Student: The target is a staphylococcal protein with this sequence: MNYITTYLDKMTKNTFYTSLVEYRQYLDKKMRSIEMYIKYLIERKAYVEKLIDCLTLTLENKYIDMIDEDYIYCAQEIEHSEIEKIKKELNEMEADYARIESDLSHQAVERANIETECDLIERISLVA

The starting binder is an antibody Fv: VH: QVQLQESGPGLVKPSETLSLTCTVSGFSINDLLWHWVRQAPGKGLEWLGVIAKGGKTKYNTPFTSRLTISVDTSKNQFSLKLSSVTAADTAVYYCARQFRGTFAHWGQGTLVTVSS VL: EIVLTQSPDFQSVTPKEKVTITCRASQSEYGDLHWYQQKPDQSPKLLIKHASILQSGIPSRFSGSGSGTDFTLTINSLEAEDAATYYCQQSDGIRSTFGQGTKLEIK

Here is the predicted structure of the unmutated complex.
Amino acid sequence: MNYITTYLDKMTKNTFYTSLVEYRQYLDKKMRSIEMYIKYLIERKAYVEKLIDCLTLTLENKYIDMIDEDYIYCAQEIEHSEIEKIKKELNEMEADYARIESDLSHQAVERANIETECDLIERISLVA
Amino acid sequence: QVQLQESGPGLVKPSETLSLTCTVSGFSINDLLWHWVRQAPGKGLEWLGVIAKGGKTKYNTPFTSRLTISVDTSKNQFSLKLSSVTAADTAVYYCARQFRGTFAHWGQGTLVTVSS
Amino acid sequence: EIVLTQSPDFQSVTPKEKVTITCRASQSEYGDLHWYQQKPDQSPKLLIKHASILQSGIPSRFSGSGSGTDFTLTINSLEAEDAATYYCQQSDGIRSTFGQGTKLEIK
Repeated sequence: MNYITTYLDKMTKNTFYTSLVEYRQYLDKKMRSIEMYIKYLIERKAYVEKLIDCLTLTLENKYIDMIDEDYIYCAQEIEHSEIEKIKKELNEMEADYARIESDLSHQAVERANIETECDLIERISLVA
Repeated sequence: QVQLQESGPGLVKPSETLSLTCTVSGFSINDLLWHWVRQAPGKGLEWLGVIAKGGKTKYNTPFTSRLTISVDTSKNQFSLKLSSVTAADTAVYYCARQFRGTFAHWGQGTLVTVSS
Repeated sequence: EIVLTQSPDFQSVTPKEKVTITCRASQSEYGDLHWYQQKPDQSPKLLIKHASILQSGIPSRFSGSGSGTDFTLTINSLEAEDAATYYCQQSDGIRSTFGQGTKLEIK
């Protein structure tokens, strides 16, 4: 009875560590994919942020030009049309920015979960 | 990080001029829109006016005859002067920065009491 | 001049309940609508911009909707820290107008 139990424990232990090595390799691959996607999201966030800043500045300059005016002329109708176009595009970019931030938050959680699993595997390997 | 801080006398006599300054740190005052908002005790928010690049201003209609907003770019400050004050002008006064079309940055507020 | 009328002026609410605050604008063609939260002795805090865009760091239980003249702020499951006064704001990019405010208290 003890001889059979010892043999099964040895086999189980070796199979377990082989599975841990394979699972760790899977986590490493997944981590690289997550890091690449995070890098893409950071770059896209910076690009969208620059577009938002540019559109915001354009919009504010148009408002500033209107501050001192007694404008009752047709130019005001043209300015309102351009302002509405800029506001619509700005709203779309702001929505995109929010989606990117949500995606980054999700990826940060996934990264942390994988880091926790990797730490656990390393602690298990040290006990052997 | 943008910080705004109001400063000025907390007590002003009736008929005199209320004068406040907002000190801005973390950002240049020249390229943005800067607002004053007030709140009488127990009441809601009341927009007073805005100053923009080039010293251009716009004031809320009831205040056009009494309100002056100005900027000092060398000190990175903008200021409020409200003349001929009465007890009705007793309020907490806030400065605010317009960013992306909204007031995302506010000063802490300063109470100004108009009393003899 | 644009007038923003909020409803209700005051509401006492049980935690975990849904709260709806409305804001009606006297004119629909000018500016964007935003929502602010103000706790006692604090500056206003931006919650929602452009009627429906939730600010970073604001809990997802807050949402905004509406267009034209009718706008709604919703708190899906009220928490104790949500006791505050809420203001809508309309801005045309230069001028601003605030609603009269809605005070929420916890029962």

How does it sit on the target?

Tutor: All structures and outcomes here are computed predictions, untested by experiment. Numbering runs sequentially along each chain. Binder residues carry VH or VL, and the rest are the target's.

The site is mostly helical. At one end, VH Arg100 forms salt bridges with Glu49 and Asp53 and rests against Ile52. VL Lys49 pairs with Glu94, and VL His50 lies on Asn91. Further along, VH Leu33 covers Glu60 and joins VH Ala52 against Ile64. VH Lys56 hydrogen-bonds to the Ile64 backbone and pairs with Asp65. VL Ile94 contacts Tyr63 and Ile67, and the VL Asp92 backbone hydrogen-bonds to Tyr63. Each variant is built on the best design so far, the template.

Student: Is VH p.Gln98Glu/VH p.Arg100Tyr an improvement over the starting design?

Tutor: No, it's predicted to be a large step backward. No reliable pose emerges, so any reason is an inference. Tyrosine cannot replace the arginine's salt bridges to Glu49 and Asp53, and the new glutamate would put negative charge beside Glu60.

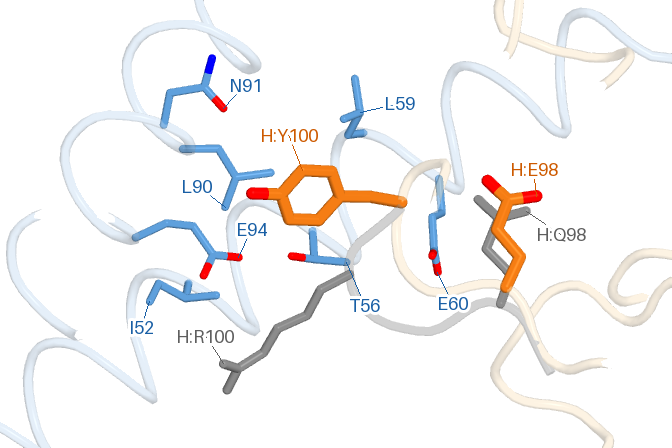
VH p.Gln98Glu/VH p.Arg100Tyr is overlaid on the earlier pose, with old side chains gray, new ones orange and target residues, including Ile52 and Glu60, blue. Dashes in these pictures mark polar contacts in a single prediction; the description keeps to bonds found in a majority of the models.

Student: What happens to binding if we go with VH p.Arg100Gly/VL p.Asp32Ile?

Tutor: Predicted binding improves, and this becomes the template. The arginine's salt bridges go, but the pose shifts and VL Lys49 leaves Glu94 to take over Glu49 and Asp53. The backbones of VH Gly100 and VH Gly101 now hydrogen-bond to Glu60. VL Ile32 lies against Leu90, a natural hydrophobic partner, whereas the aspartate only grazed Lys87. Either mutation, or both, could be responsible.

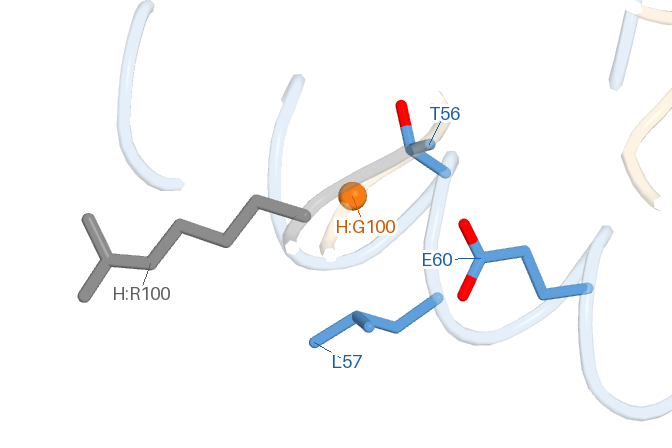
VH p.Arg100Gly appears beside target Thr56, Leu57 and Glu60, with the old binder overlaid on the new pose.

Student: Tell me what VH p.Leu33Phe/VL p.Tyr30Ser/VL p.Ser52Ile/VL p.Asp92Met does to affinity.

Tutor: It lowers predicted affinity sharply, leaving no dependable pose. VH Leu33 fits against Glu60 and Ile64, where a rigid ring may be too bulky. VL Asp92 contacts Tyr63, while VL Tyr30 and VL Ser52 only skim the target, but none of the four can be singled out.

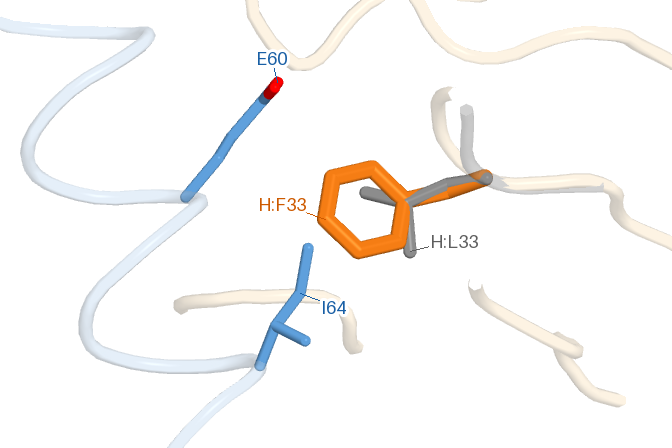
VH p.Leu33Phe is overlaid on the earlier pose beside target Glu60 and Ile64.

Student: Consider VH p.Ala52Lys/VL p.Ser52Pro. Does it raise, lower, or preserve binding?

Tutor: It greatly lowers predicted binding, and the binder's placement becomes uncertain. The small VH Ala52 sits against hydrophobic Ile64, probably a poor place for a long, charged lysine. Proline might also distort the VL loop near Tyr97 and Ala98.

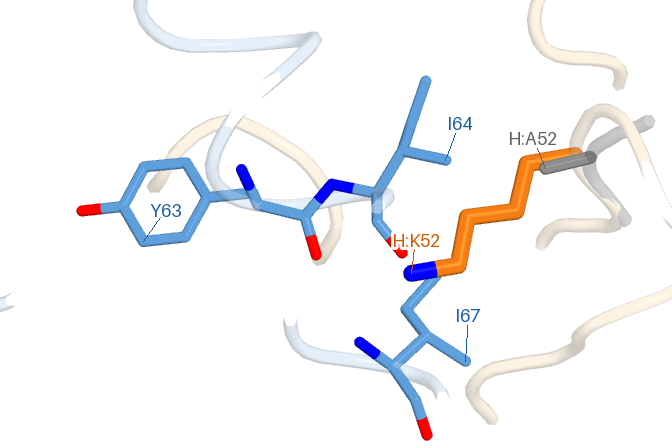
VH p.Ala52Lys is overlaid on the earlier pose near target Tyr63, Ile64 and Ile67.

Student: Is VH p.Phe99Leu/VH p.Gly101Tyr/VL p.Ile53Met/VL p.Ile94Phe an improvement over the template?

Tutor: No, it's a major predicted setback, with no trustworthy pose. All four positions make contacts in the template: VH Phe99 with Leu57, the VH Gly101 backbone with Glu60, VL Ile53 with Glu49, Ile52 and Tyr97, and VL Ile94 with Tyr63, Ile64 and Ile67. The two new rings may crowd the helix.

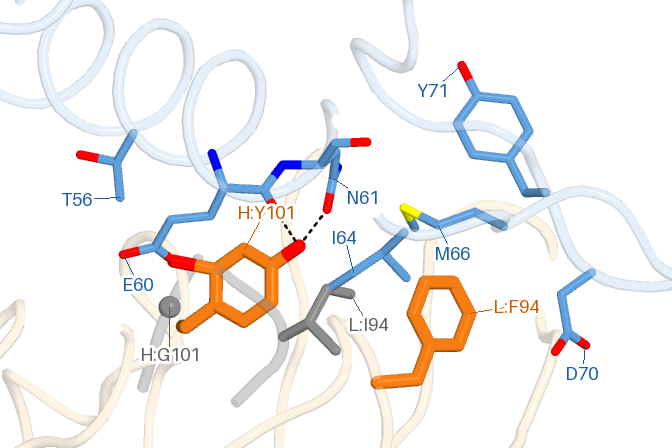
VH p.Gly101Tyr/VL p.Ile94Phe appears with target residues including Thr56, Glu60 and Ile64.

Student: What happens with VL p.Lys49His/VL p.Ile53Trp?

Tutor: Modelled binding gets much weaker, and no clear pose remains. Histidine is shorter than lysine and mostly neutral, so it probably cannot keep the salt bridges to Glu49 and Asp53. Tryptophan may also overfill the space VL Ile53 occupies by Ile52 and Tyr97.

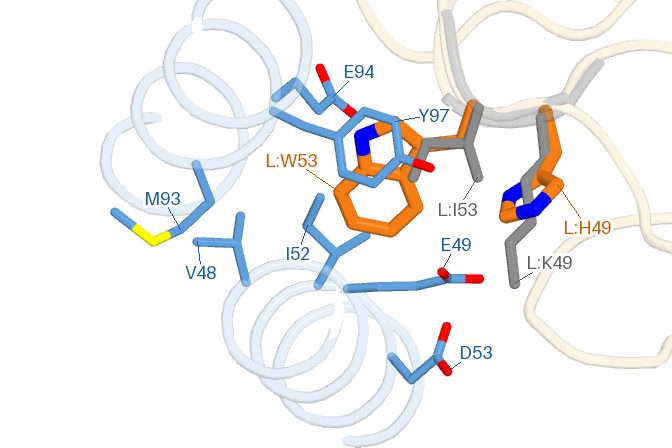
VL p.Lys49His/VL p.Ile53Trp is overlaid on the earlier pose near target Glu49, Ile52, Asp53 and Tyr97.

Student: Tell me what VL p.Tyr30Trp/VL p.Gly93Asn does to affinity.

Tutor: Computed affinity falls steeply, without a reliable pose. The old contacts explain little, since VL Tyr30 only brushes Lys87, and VL Gly93 is just within reach of Glu60 and Tyr63. Perhaps that loop needs glycine's small size or flexibility.

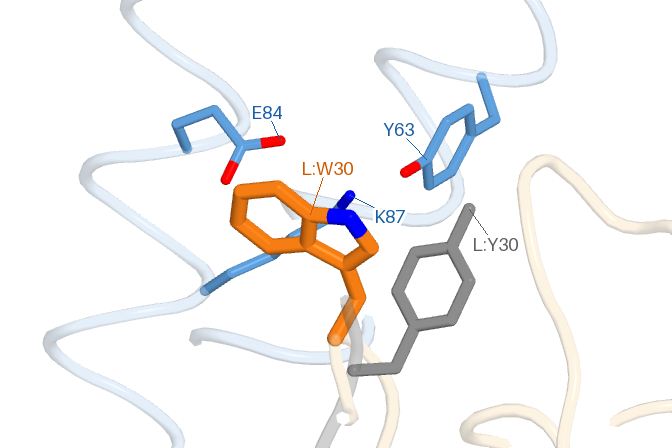
VL p.Tyr30Trp is overlaid on the earlier pose near target Tyr63, Glu84 and Lys87.

Student: Consider VH p.Lys56Arg/VL p.Gly31Ser/VL p.Asp92Glu/VL p.Gly93Val. Does it raise, lower, or preserve binding?

Tutor: It lowers predicted binding severely, and the pose is unresolved. Charges are conserved, but longer side chains could disturb the hydrogen bonds from VH Lys56 to the Ile64 backbone and from the VL Asp92 backbone to Tyr63. Replacing two glycines may also strain the VL loops.

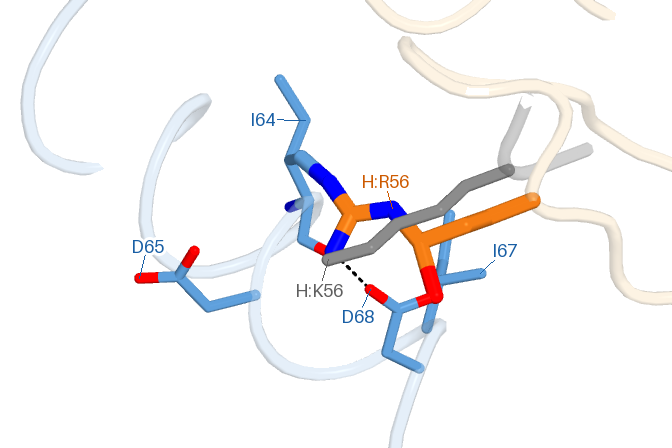
VH p.Lys56Arg appears with target Ile64, Asp65, Ile67 and Asp68.

Student: Does VH p.Thr57Phe/VH p.Gln98Asn/VH p.Gly101His/VL p.Gly31Thr improve on the template?

Tutor: No, it's predicted to be a step backward. The shorter VH Asn98 loses glutamine's hydrogen bond to Glu60. VH His101 gives up the backbone bond to Glu60, instead contacting Leu59 and hydrogen-bonding to Tyr63. The other two positions still make little or no contact. The pose shifts, and VL Lys49 abandons Glu49 and Asp53 for Glu94, so the new contacts seem not to repay the lost ones.

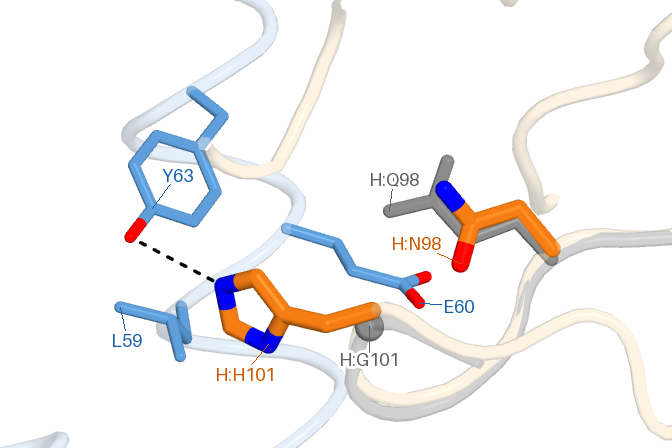
VH p.Gln98Asn/VH p.Gly101His appears with target Leu59, Glu60 and Tyr63, the old binder overlaid on the new pose.

Student: What happens to binding with VH p.Gln98Ile/VL p.Ile32Phe?

Tutor: It's expected to get far weaker, and no pose is convincing. Isoleucine's side chain cannot hydrogen-bond to Glu60 as glutamine's does, and phenylalanine may be too large for the spot against Leu90. This variant doesn't separate those possibilities.

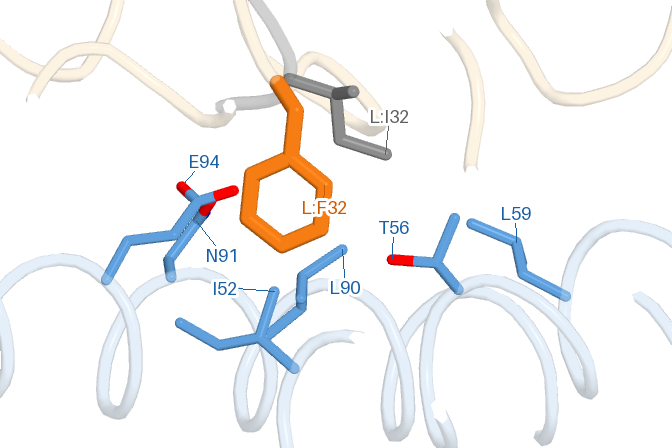
VL p.Ile32Phe is overlaid on the earlier pose near target Thr56, Leu59 and Leu90.

Student: Tell me what VL p.Ala51Arg/VL p.Asp92Asn does to affinity.

Tutor: It raises predicted affinity, and both mutations join the template. VL Ala51 has no steady contact, whereas arginine reaches Glu94 for a salt bridge and hydrogen-bonds to Asn91. VL Asn92 stays against Tyr63 without the backbone hydrogen bond, and VH Gly100 loses its bond to Glu60. The new charge pair is a plausible cause, though removing an aspartate near this acidic surface may help too.

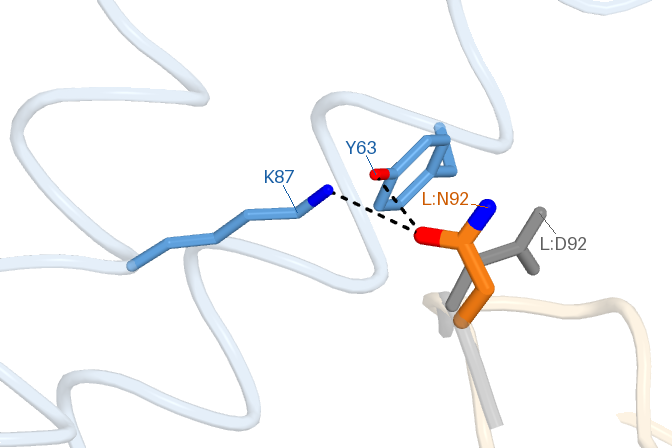
VL p.Asp92Asn appears with target Tyr63 and Lys87.

Student: Consider VH p.Asn30Ser/VH p.Gln98Leu. Does it raise, lower, or preserve binding?

Tutor: It roughly preserves predicted binding, so the template stays. VH position 30 has no steady contact either way. The hydrogen bonds from VH Gln98 to Glu60 and VH Lys56 to Ile64 go, while VH Gly100 regains its bond to Glu60 and VH Lys58 meets Ile67. The glutamine's bond therefore looks dispensable here.

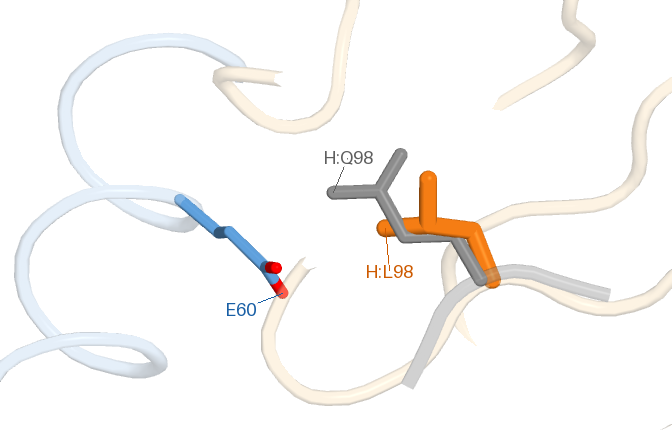
VH p.Gln98Leu appears beside target Glu60.

Student: Is VH p.Gly100Leu/VL p.Ile53Leu an improvement over the template?

Tutor: No, it's predicted to be on par, and isn't carried forward. VH Leu100 rests on Asp53, whereas glycine only skims the helix. VL Leu53 keeps Glu49 and Tyr97 and adds Ile52. Both leucines seem tolerated, but extra contacts need not make a better design.

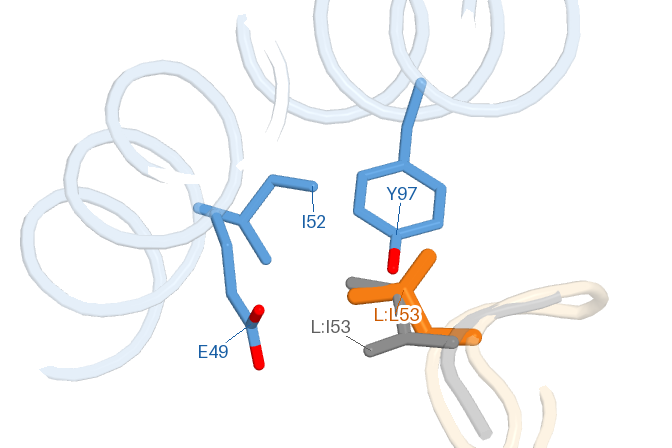
VL p.Ile53Leu appears with target Glu49, Ile52 and Tyr97.

Student: What happens if we go with VH p.Ala52Asp/VL p.Asn92Tyr?

Tutor: Predicted binding gets weaker. VH Asp52 loses most of alanine's contact with Ile64, and VL Tyr92 most of asparagine's with Tyr63. VH Leu33 also leaves Glu60, and VH Lys56 loses its hydrogen bond to Ile64. A carboxylate probably suits that hydrophobic patch poorly, though the tyrosine may share the blame.

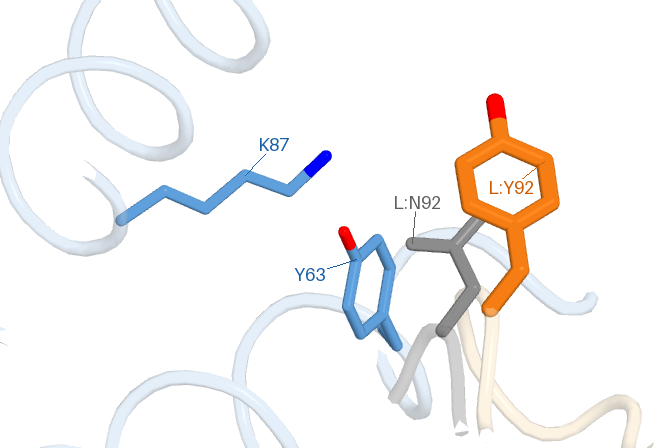
VL p.Asn92Tyr appears with target Tyr63 and Lys87.

Student: Tell me what VH p.Thr57Asp/VL p.Glu29Arg/VL p.Ile32Leu/VL p.Arg51Thr does to affinity.

Tutor: It lowers modelled affinity greatly, and the binder adopts a different pose. VL Thr51 loses the arginine's hold on Asn91 and Glu94, and VL Leu32 meets Leu59 instead of Leu90. VH Asp57 and VL Arg29 make no steady contact. Any relief of repulsion between VL Glu29 and Glu84 appears to be outweighed.

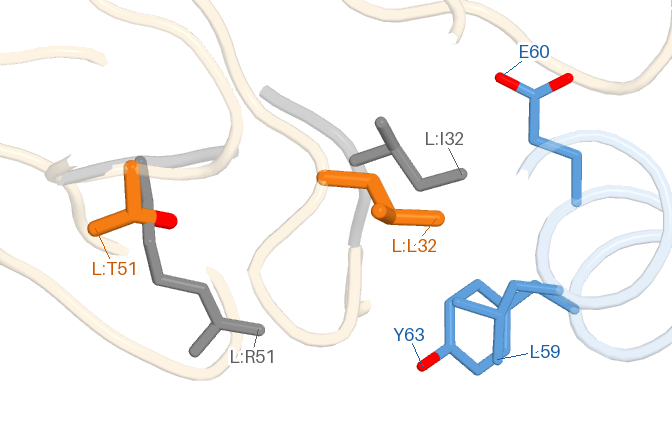
VL p.Ile32Leu/VL p.Arg51Thr appears with target Leu59, Glu60 and Tyr63, the old binder overlaid on the new pose.

Student: Consider VH p.Lys53Tyr/VH p.Phe99Gln/VH p.Thr102Ile/VL p.Arg95Ser. Does it raise, lower, or preserve binding?

Tutor: It raises predicted binding and becomes the template. Where lysine hardly reaches Asn61, VH Tyr53 hydrogen-bonds to it and lies against Ile64, a good match for a ring with a polar tip. The other three new residues make no steady contact but could reshape the loops. Elsewhere, VL Tyr30 settles onto Leu90 and Glu94, hydrogen-bonding to the latter, so the credit may be shared.

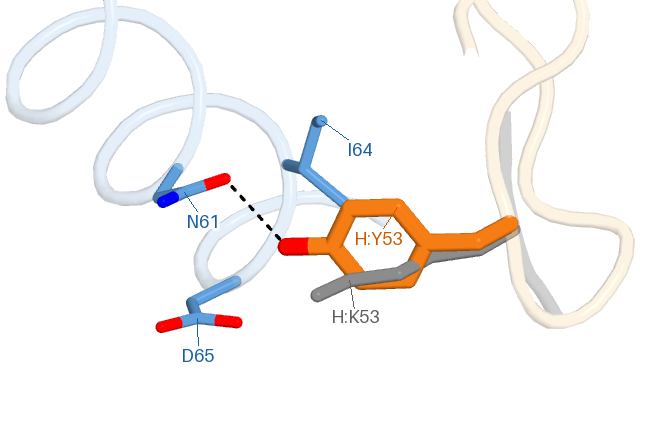
VH p.Lys53Tyr appears with target Asn61, Ile64 and Asp65.

Student: Is VL p.Asn92Tyr/VL p.Gly93Leu an improvement over that template?

Tutor: No, it's a predicted step backward. Unlike glycine, VL Leu93 sits against Tyr63 and Met66, but VL Tyr92 loses asparagine's contact with Tyr63. The hydrogen bonds from VH Tyr53 to Asn61 and VL Tyr30 to Glu94 also vanish, suggesting that bulk here unsettles other loops.

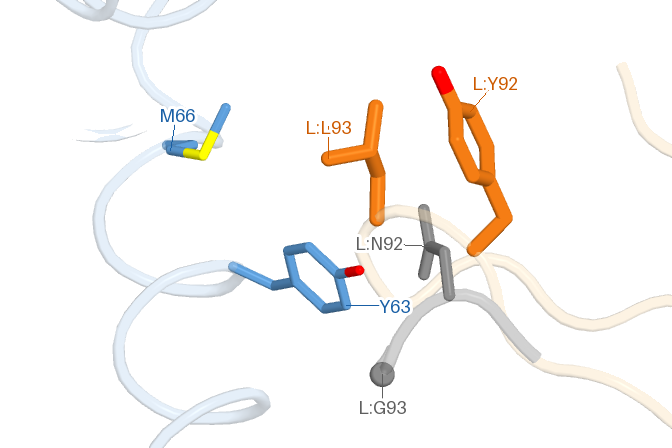
VL p.Asn92Tyr/VL p.Gly93Leu appears with target Tyr63 and Met66, the old binder overlaid on the new pose.

Student: Which design comes out best overall?

Tutor: The one carrying VH p.Lys53Tyr/VH p.Phe99Gln/VH p.Arg100Gly/VH p.Thr102Ile and VL p.Asp32Ile/VL p.Ala51Arg/VL p.Asp92Asn/VL p.Arg95Ser. It is predicted to bind far better than the start, with a confidently modelled interface.

Its sequence is: VH: QVQLQESGPGLVKPSETLSLTCTVSGFSINDLLWHWVRQAPGKGLEWLGVIAYGGKTKYNTPFTSRLTISVDTSKNQFSLKLSSVTAADTAVYYCARQQGGIFAHWGQGTLVTVSS VL: EIVLTQSPDFQSVTPKEKVTITCRASQSEYGILHWYQQKPDQSPKLLIKHRSILQSGIPSRFSGSGSGTDFTLTINSLEAEDAATYYCQQSNGISSTFGQGTKLEIK

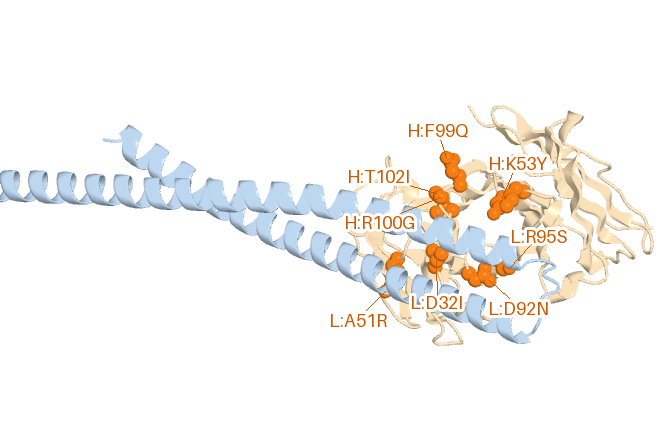
The final complex shows the target in pale blue and the binder in pale orange, with side chains that differ from the start as orange spheres.

Student: So what does this target want from a binder?

Tutor: The predictions favor well-placed positive charges facing its acidic patches: VL Lys49 at Glu49 and Asp53, and VL Arg51 at Glu94. They favor hydrophobic cover over Tyr63, Ile64 and Ile67, shared among VH Leu33, a small VH Ala52 and VL Ile94, plus isoleucine or leucine at VL 53 against Tyr97. Rings that both pack and hydrogen-bond also suit it: VH Tyr53 at Asn61 and Ile64, and VL Tyr30 and VL His50 at Glu94. VH Lys56 holds the Ile64 backbone, while Glu60 takes hydrogen bonds from the VH Gly101 backbone and the more replaceable VH Gln98.

The cautions are less certain, because every variant combines mutations. The predictions lean against charge at VH 52, replacing VH Gly101 or VL Gly93, and losing VL Lys49 or VL Arg51. They also disfavor aromatic bulk at VH 33 and at VL 32, 53, 92 and 94.